Researcher: How does a small helical protein grip a site where a greasy patch, an exposed strand edge and a scatter of acids and arginines lie side by side? The target is a peptide deformylase from Planctomycetota, and the binder is a 65-residue minibinder. Here are the two sequences.

Target sequence: MVDPASLRIVLFPAEILRRKADPVAVVTDEVRAVARRMLELMRDAEGIGLAAPQVGLPWRLFVTGPHEGEPERVFINPELTEPSEELEVHEEGCLSIPNVRVEVRRPREITISALDLDGRPFTLRRSDLLARAWQHEVDHLNGVLIIDRMGPMDRLANRRAIRDLKSAAG

Starting binder sequence: MSKLSKEEIRELLDREAEALMDFYDEIRKKVSPEEFKAYKEEFEIEKNALVGAYRALRRTGAIFV

Computed backbone of the complex, before any changes:
Amino acid sequence: MVDPASLRIVLFPAEILRRKADPVAVVTDEVRAVARRMLELMRDAEGIGLAAPQVGLPWRLFVTGPHEGEPERVFINPELTEPSEELEVHEEGCLSIPNVRVEVRRPREITISALDLDGRPFTLRRSDLLARAWQHEVDHLNGVLIIDRMGPMDRLANRRAIRDLKSAAG
Amino acid sequence: MSKLSKEEIRELLDREAEALMDFYDEIRKKVSPEEFKAYKEEFEIEKNALVGAYRALRRTGAIFV
């Protein structure tokens, strides 16, 4: 049983961030309590998204919001479909990779399907920063980090920050 | 003739960044680690100039997820 109060945001290069997360088999009271704790951690860190691997859990679950009139939301077993051909570049940071910023090219518009906290399915489609956040968080569920998406200037610009994070973990 | 777009400026910067890293990686392969220390200061100066230009191009706030 996970103790939600013990959860904290883990930092790169923690191994859990590279693990492919497992589906949530049943949306239990434990899952709900963890999701609520993740919302608190996200708010306190001033992020608009947070994935379960970032709190040390290999679960296919992430939370978002609030942003642009949308409330906080929980996504359990999310799947992304129908990415637009149109791509957009935007600067992203990651709560688990402090002092690193990357210009990431992603589909501008995309559909997401997931379960809510009652285990009920829902589907959304957006073309804004929340749609980008969904893609960032699903990357986390697949062990993919924004540092995997760097071009040459970002590799150069973030070189020291990444080295410092690796050293601190040693 | 059109002005350079942000994307075109980004591509020019990426090209310069790659060339800079390649150049110093070649030096690193041909000299001892101790000898390479003599080139690190120059690398940092050139890096900071490119990074400064890059940051000036990026004026929108990042999202944090």

Modeller: Structures and outcomes alike are computed here, not measured, so whether any design really binds is unknown. In the starting model, two binder helices cover the target's Pro152, Met153 and Leu156, while the binder's C-terminal strand pairs with the target's Ile48, Glu91, Gly93 and Leu95. That strand is the first parent sequence's tail, and several trials touch it.

Researcher: Trial 1 pairs L20N with V65L. What do those positions do?

Modeller: Binder Leu20, on helix 1, only grazes the target's Leu156. Val65 ends the strand, nestling against the target's Ile48, Gly49, Ala133 and His136. Together the mutations are expected to hurt badly, so the parent sequence stays. The model no longer settles on a clear placement, so there are no new contacts to interpret, and the blame can't be divided.

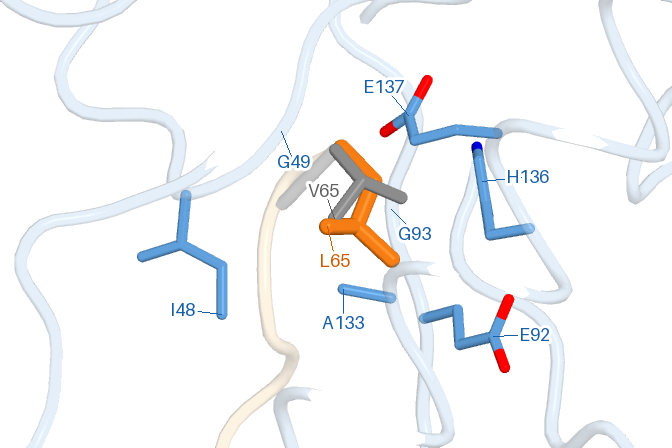
V65L on the binder, with the old side chain gray, the new one orange and target residues including Ile48, Ala133 and His136 blue. Dashes in these pictures mark polar contacts in a single prediction; only those that persist from model to model count as bonds in the text.

Researcher: Trial 2 combines R55V and I63Y. What is at stake?

Modeller: Arg55, on helix 2, has slight contact with the target's Ala157. Ile63, in the strand, sits against Ile48, Glu92, Leu129 and Arg132 of the target. The pair is computed to be unfavorable, and the parent sequence is kept. Tyr63 still reaches the target's His90 and Leu129 but loses Ile48, and one strand hydrogen bond, to Glu91, goes. Tyrosine is bulkier and more polar than isoleucine, which may suit this spot less well, though R55V could share the cost.

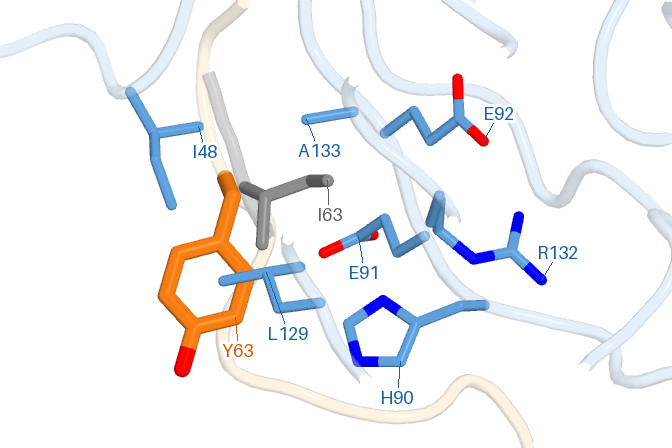
I63Y on the binder, beside the target's Ile48, His90, Glu92 and Leu129.

Researcher: Trial 3 moves to helix 2, with L50V and Y54N.

Modeller: Leu50 rests on the target's Met153 and Leu156. Tyr54 covers Glu103, Met153, Asp154 and Ala157, and also hydrogen-bonds to Asp154. This double change is expected to hurt, and it is not carried forward. Val50 keeps both its neighbors, whereas Asn54 keeps only Met153. The likely reason is the loss of tyrosine's large aromatic surface, but the trial doesn't separate the two mutations.

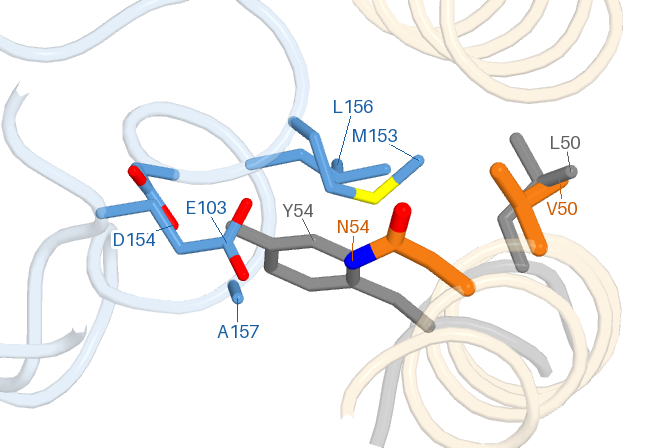
Y54N and L50V on the binder, near the target's Glu103, Met153, Asp154, Leu156 and Ala157.

Researcher: In trial 4, L13V comes with V65I. Both swaps keep the side chains greasy.

Modeller: Leu13, on helix 1, touches the target's Met153, and Val65 has the strand-end contacts already described. Even so, the combination is computed to be strongly unfavorable, and the parent sequence stands. The binder again has no dependable placement, so the contacts can't say why.

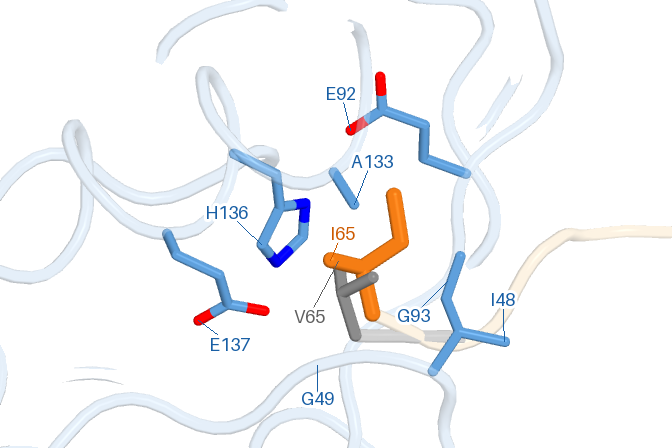
V65I on the binder, near the target's Ile48, Gly49, Ala133 and His136.

Researcher: Trial 5 tests position 65 alone, with V65F.

Modeller: The old valine is the same one, set among Ile48, Gly49, Ala133 and His136. Here the predictions call it even: V65F is expected neither to help nor to hurt, and the parent sequence is unchanged. Phe65 spreads over more of the target, adding Glu92, Leu129 and Arg132, but neighboring Ile63 gives up Glu92 and Arg132. That exchange may explain the balance.

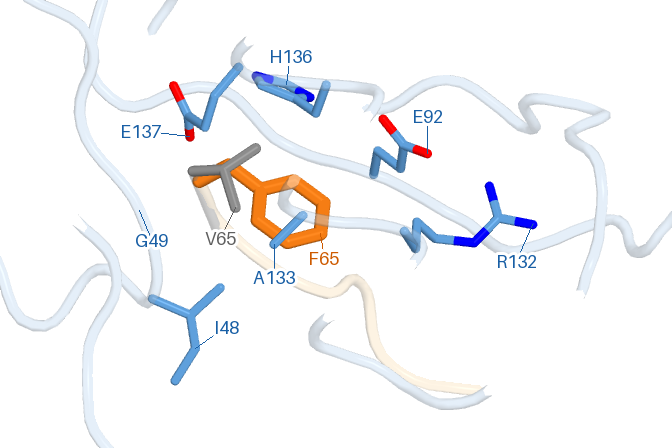
V65F on the binder, near the target's Ile48, Glu92, Arg132, Ala133 and His136.

Researcher: Trial 6 joins R10N to V65M. Arg10 carries a charge, so what does it meet?

Modeller: On helix 1, Arg10 forms a salt bridge with the target's Glu103. The outcome is computed to be neutral, and the parent sequence remains. Asn10 has no lasting contact, as might be expected once the positive charge is gone. Met65 keeps the valine's neighbors and adds Glu92, so a gain there may offset the loss, though the trial can't show it.

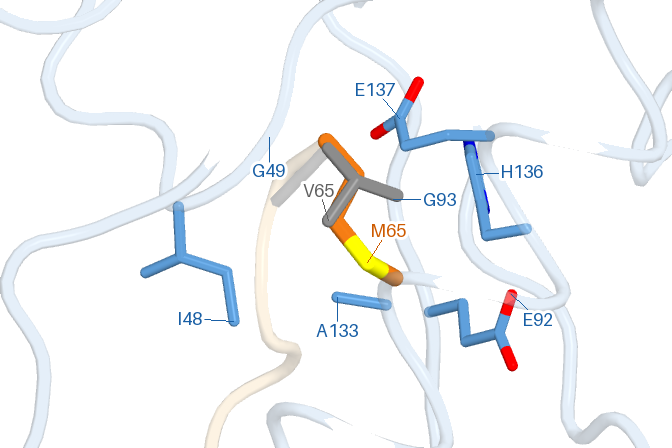
V65M on the binder, near the target's Ile48, Gly49, Glu92, Ala133 and His136.

Researcher: Trial 7 goes back to helix 2 with L50I and V51A.

Modeller: Leu50 lies on the target's Met153 and Leu156, and Val51 on Ala157. The pair is expected to hurt severely, so neither mutation is kept. No reliable placement emerges. Alanine offers less greasy surface than valine, which may contribute, but L50I can't be cleared.

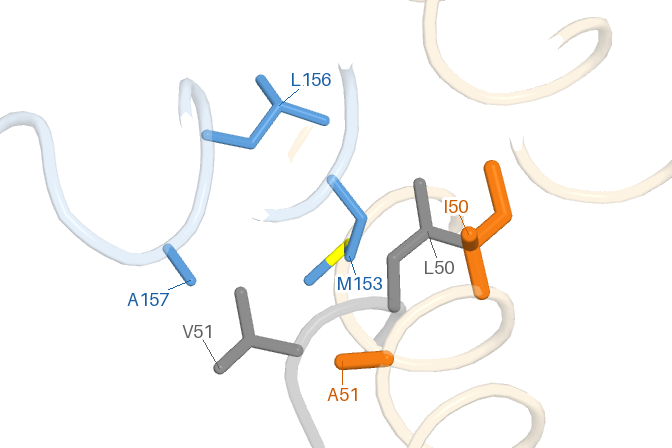
L50I and V51A on the binder, near the target's Met153, Leu156 and Ala157.

Researcher: Trial 8 puts K47A together with V65F, which was seen alone in trial 5.

Modeller: Lys47, on helix 2, lies against the target's Leu156. This time the combination is computed to be favorable, and both mutations enter the parent sequence. Ala47 still touches Leu156. Nearby, binder Glu44 gains salt bridges with the target's Arg159 and Arg160, and Asn48 hydrogen-bonds to Arg159. Phe65 holds no lasting contact in this model. Since V65F alone is neutral, K47A seems to matter, perhaps because it removes a positive charge close to two target arginines.

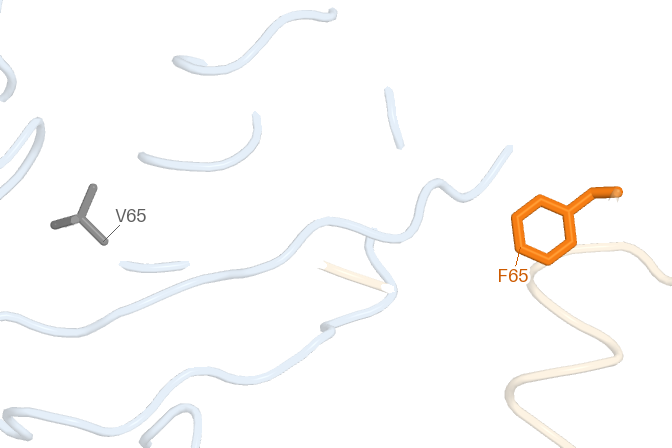
V65F on the binder, with the old binder laid onto the new pose and no target residue close enough to be drawn.

Researcher: From that new parent sequence, trial 9 makes A17S and A47G.

Modeller: Ala17, on helix 1, sits on the target's Pro152 and Met153, while Ala47 touches Leu156. The two together are expected to hurt badly, and the parent sequence is retained. The placement is lost, leaving no contacts to read. Serine brings polarity to a greasy surface, which may be part of it, but the share of each mutation is unknown.

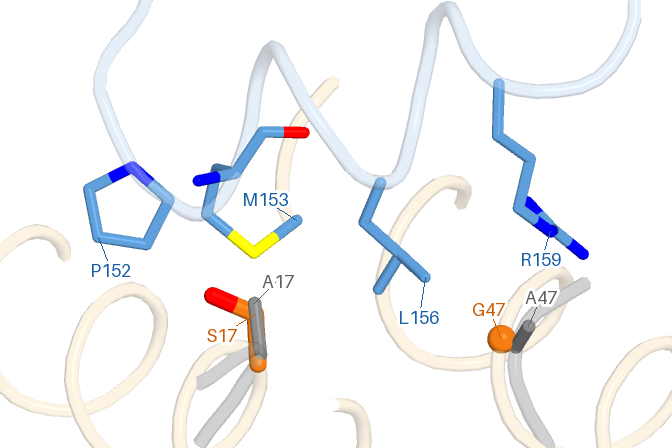
A17S and A47G on the binder, near the target's Pro152, Met153, Leu156 and Arg159.

Researcher: Trial 10 is a single mutation, N48D.

Modeller: Asn48 hydrogen-bonds to the target's Arg159. N48D is computed to be favorable and joins the parent sequence. Asp48 forms salt bridges with both Arg159 and Arg160. The likely reason is simple: a negative charge now faces two positive ones.

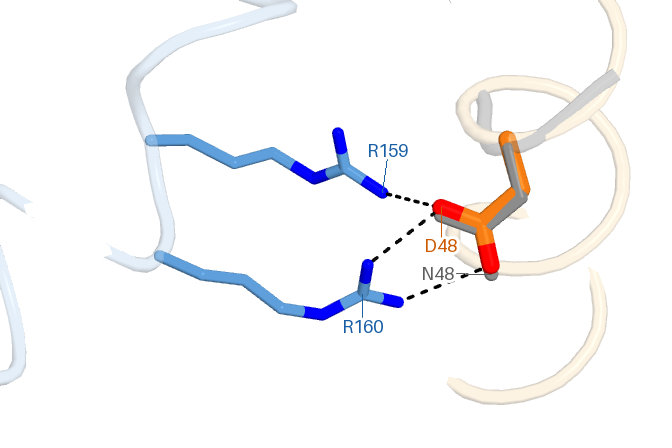
N48D on the binder, facing the target's Arg159 and Arg160.

Researcher: Trial 11 changes a helix and the strand at once, with L50F and I63V.

Modeller: In the current parent sequence, Leu50 rests on the target's Met153, and Ile63 on His90 and Leu129. The pair is expected to hurt, so it is dropped. Oddly, Phe50 gains Leu156, and Val63 keeps its neighbors while adding a strand hydrogen bond to Glu91. The contacts don't explain this result.

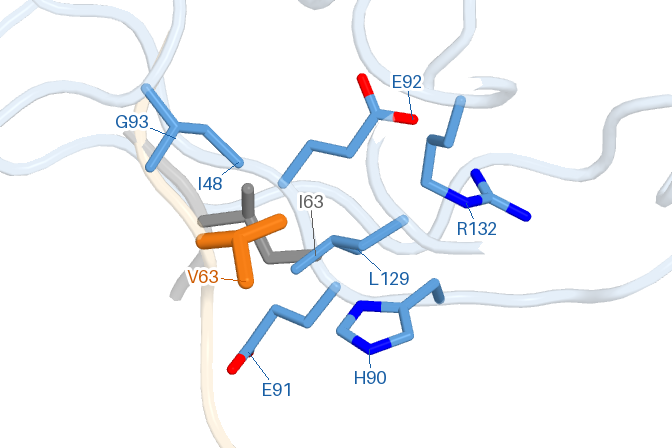
I63V on the binder, near the target's Ile48, His90, Glu91, Gly93 and Leu129.

Researcher: Trial 12 strips a side chain from the strand: F64G.

Modeller: Phe64 packs against the target's Leu95, and its backbone pairs with Ile48. Removing the ring makes no real difference in the predictions, and the parent sequence is unchanged. Gly64 shows no lasting contact at all, which suggests that the phenyl ring contributes little here.

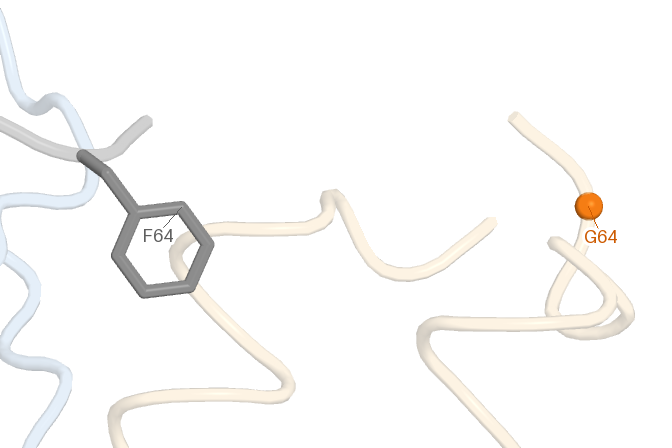
F64G on the binder, with the old binder laid onto the new pose and no target residue close enough to be drawn.

Researcher: Trial 13 brings tyrosine back to position 63, this time with V51L.

Modeller: Val51 touches the target's Met153, Leu156 and Ala157, and Ile63 has His90 and Leu129. The combination is computed to be unfavorable, and it is left out. Leu51 retains only Ala157, Tyr63 merely brushes Glu91, and binder Asp48 loses its salt bridge with Arg159. A bulky, polar tyrosine again seems a poor replacement for isoleucine, though V51L may also be at fault.

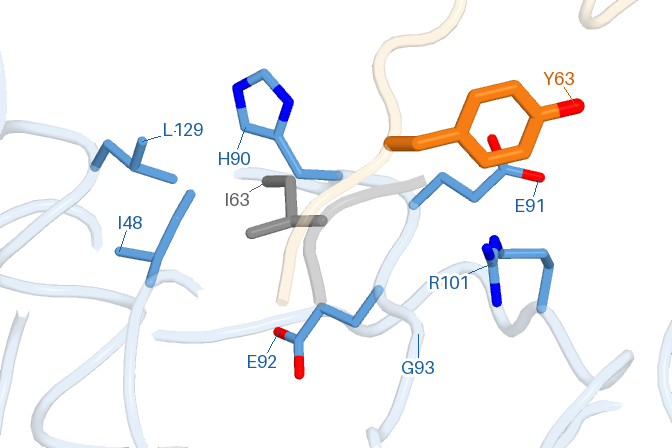
I63Y on the binder, near the target's Ile48, His90, Glu91, Arg101 and Leu129.

Researcher: Trial 14 alters two strand neighbors, F64H and F65L.

Modeller: Phe64 still has Leu95 and Ile48. Phe65 is now modelled well seated, against the target's Ile48, Gly49, Glu92, Ala133 and His136. The double change is expected to leave binding about where it was, so the parent sequence holds. Neither new side chain keeps a lasting contact, and the contacts don't explain why that costs so little.

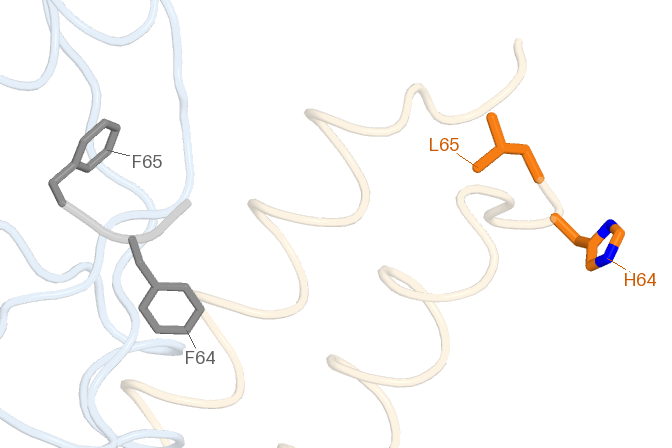
F65L and F64H on the binder, with the old binder laid onto the new pose and no target residue close enough to be drawn.

Researcher: Trial 15 is on helix 1: K6R with A17G.

Modeller: Lys6 has no lasting contact with the target, while Ala17 sits on Pro152, Met153 and Leu156. Together the mutations are computed to be favorable, and both are carried forward. Arg6 makes a salt bridge with the target's Glu103, a sensible match of opposite charges. Gly17 touches its old neighbors only lightly. The new salt bridge may drive the gain, but neither mutation is tested alone.

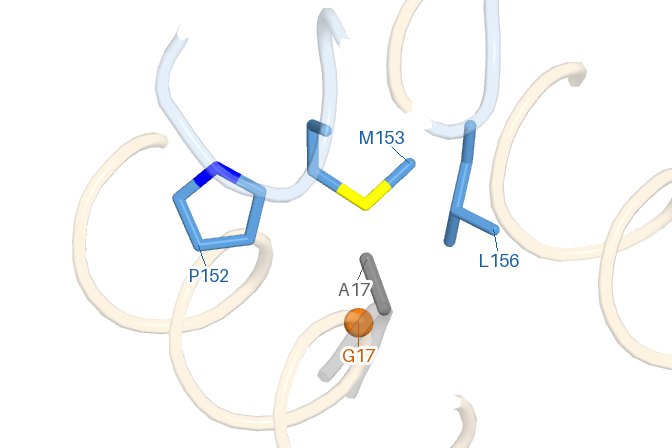
A17G on the binder, near the target's Pro152, Met153 and Leu156.

Researcher: Trial 16 is R10K, which keeps the charge.

Modeller: Arg10 now has salt bridges with the target's Glu103 and Asp154. R10K is expected to be neutral, and the parent sequence keeps its arginine. Lys10 only skims Glu103, but binder Arg58 picks up a salt bridge with Asp154, which may make up for the loss.

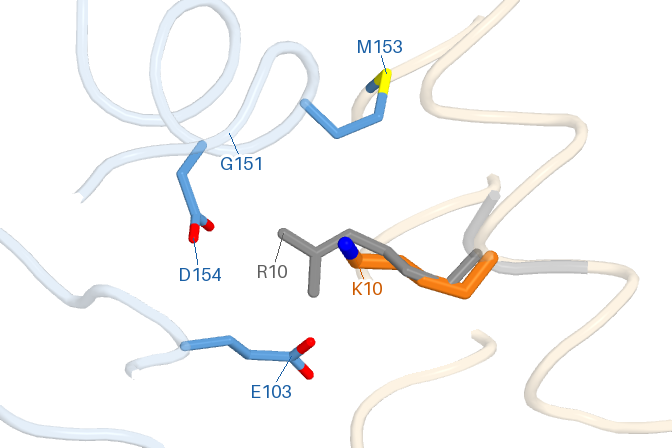
R10K on the binder, near the target's Glu103, Gly151, Met153 and Asp154.

Researcher: So which sequence stands at the end?

Modeller: The best is the parent sequence from trial 15, with K6R, A17G, K47A, N48D and V65F. It is computed to be far more favorable than the starting design.

Final binder sequence: MSKLSREEIRELLDREGEALMDFYDEIRKKVSPEEFKAYKEEFEIEADALVGAYRALRRTGAIFF

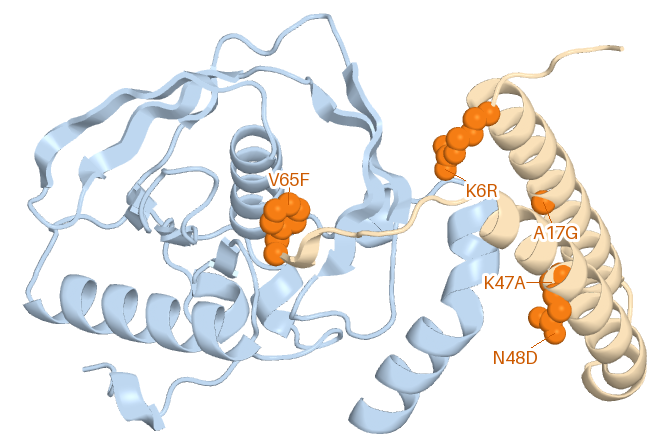
The whole final complex, with the target pale blue, the binder pale orange and the side chains that differ from the start shown as orange spheres.

Researcher: What does this target want from a binder?

Modeller: The predictions favor negative charge facing the target's Arg159 and Arg160. Binder Asp48 is the clearest case, Glu44 joins it, and a lysine at 47 seems best avoided. Opposite Glu103, positive charge at binder positions 6 and 10 makes sense, though changes at 10 come out neutral and K6R is tested only alongside A17G.

Over Met153, Leu156 and Ala157, the predictions favor keeping Leu50, Val51 and Tyr54. Every replacement tried there is expected to hurt, even greasy ones, but always in pairs, so no single position is proven critical. At 17, small and nonpolar looks safer than serine, with the same doubt.

Researcher: And the strand?

Modeller: Keep Ile63 beside the target's His90 and Leu129: tyrosine and valine both appear only in unfavorable pairs. Position 64 is forgiving. Position 65 accepts phenylalanine, while leucine's results depend on its company, so a greasy residue there is reasonable but no guarantee. What to avoid, then, is positive charge beside the target's arginines, and casual swaps in the greasy core of helix 2.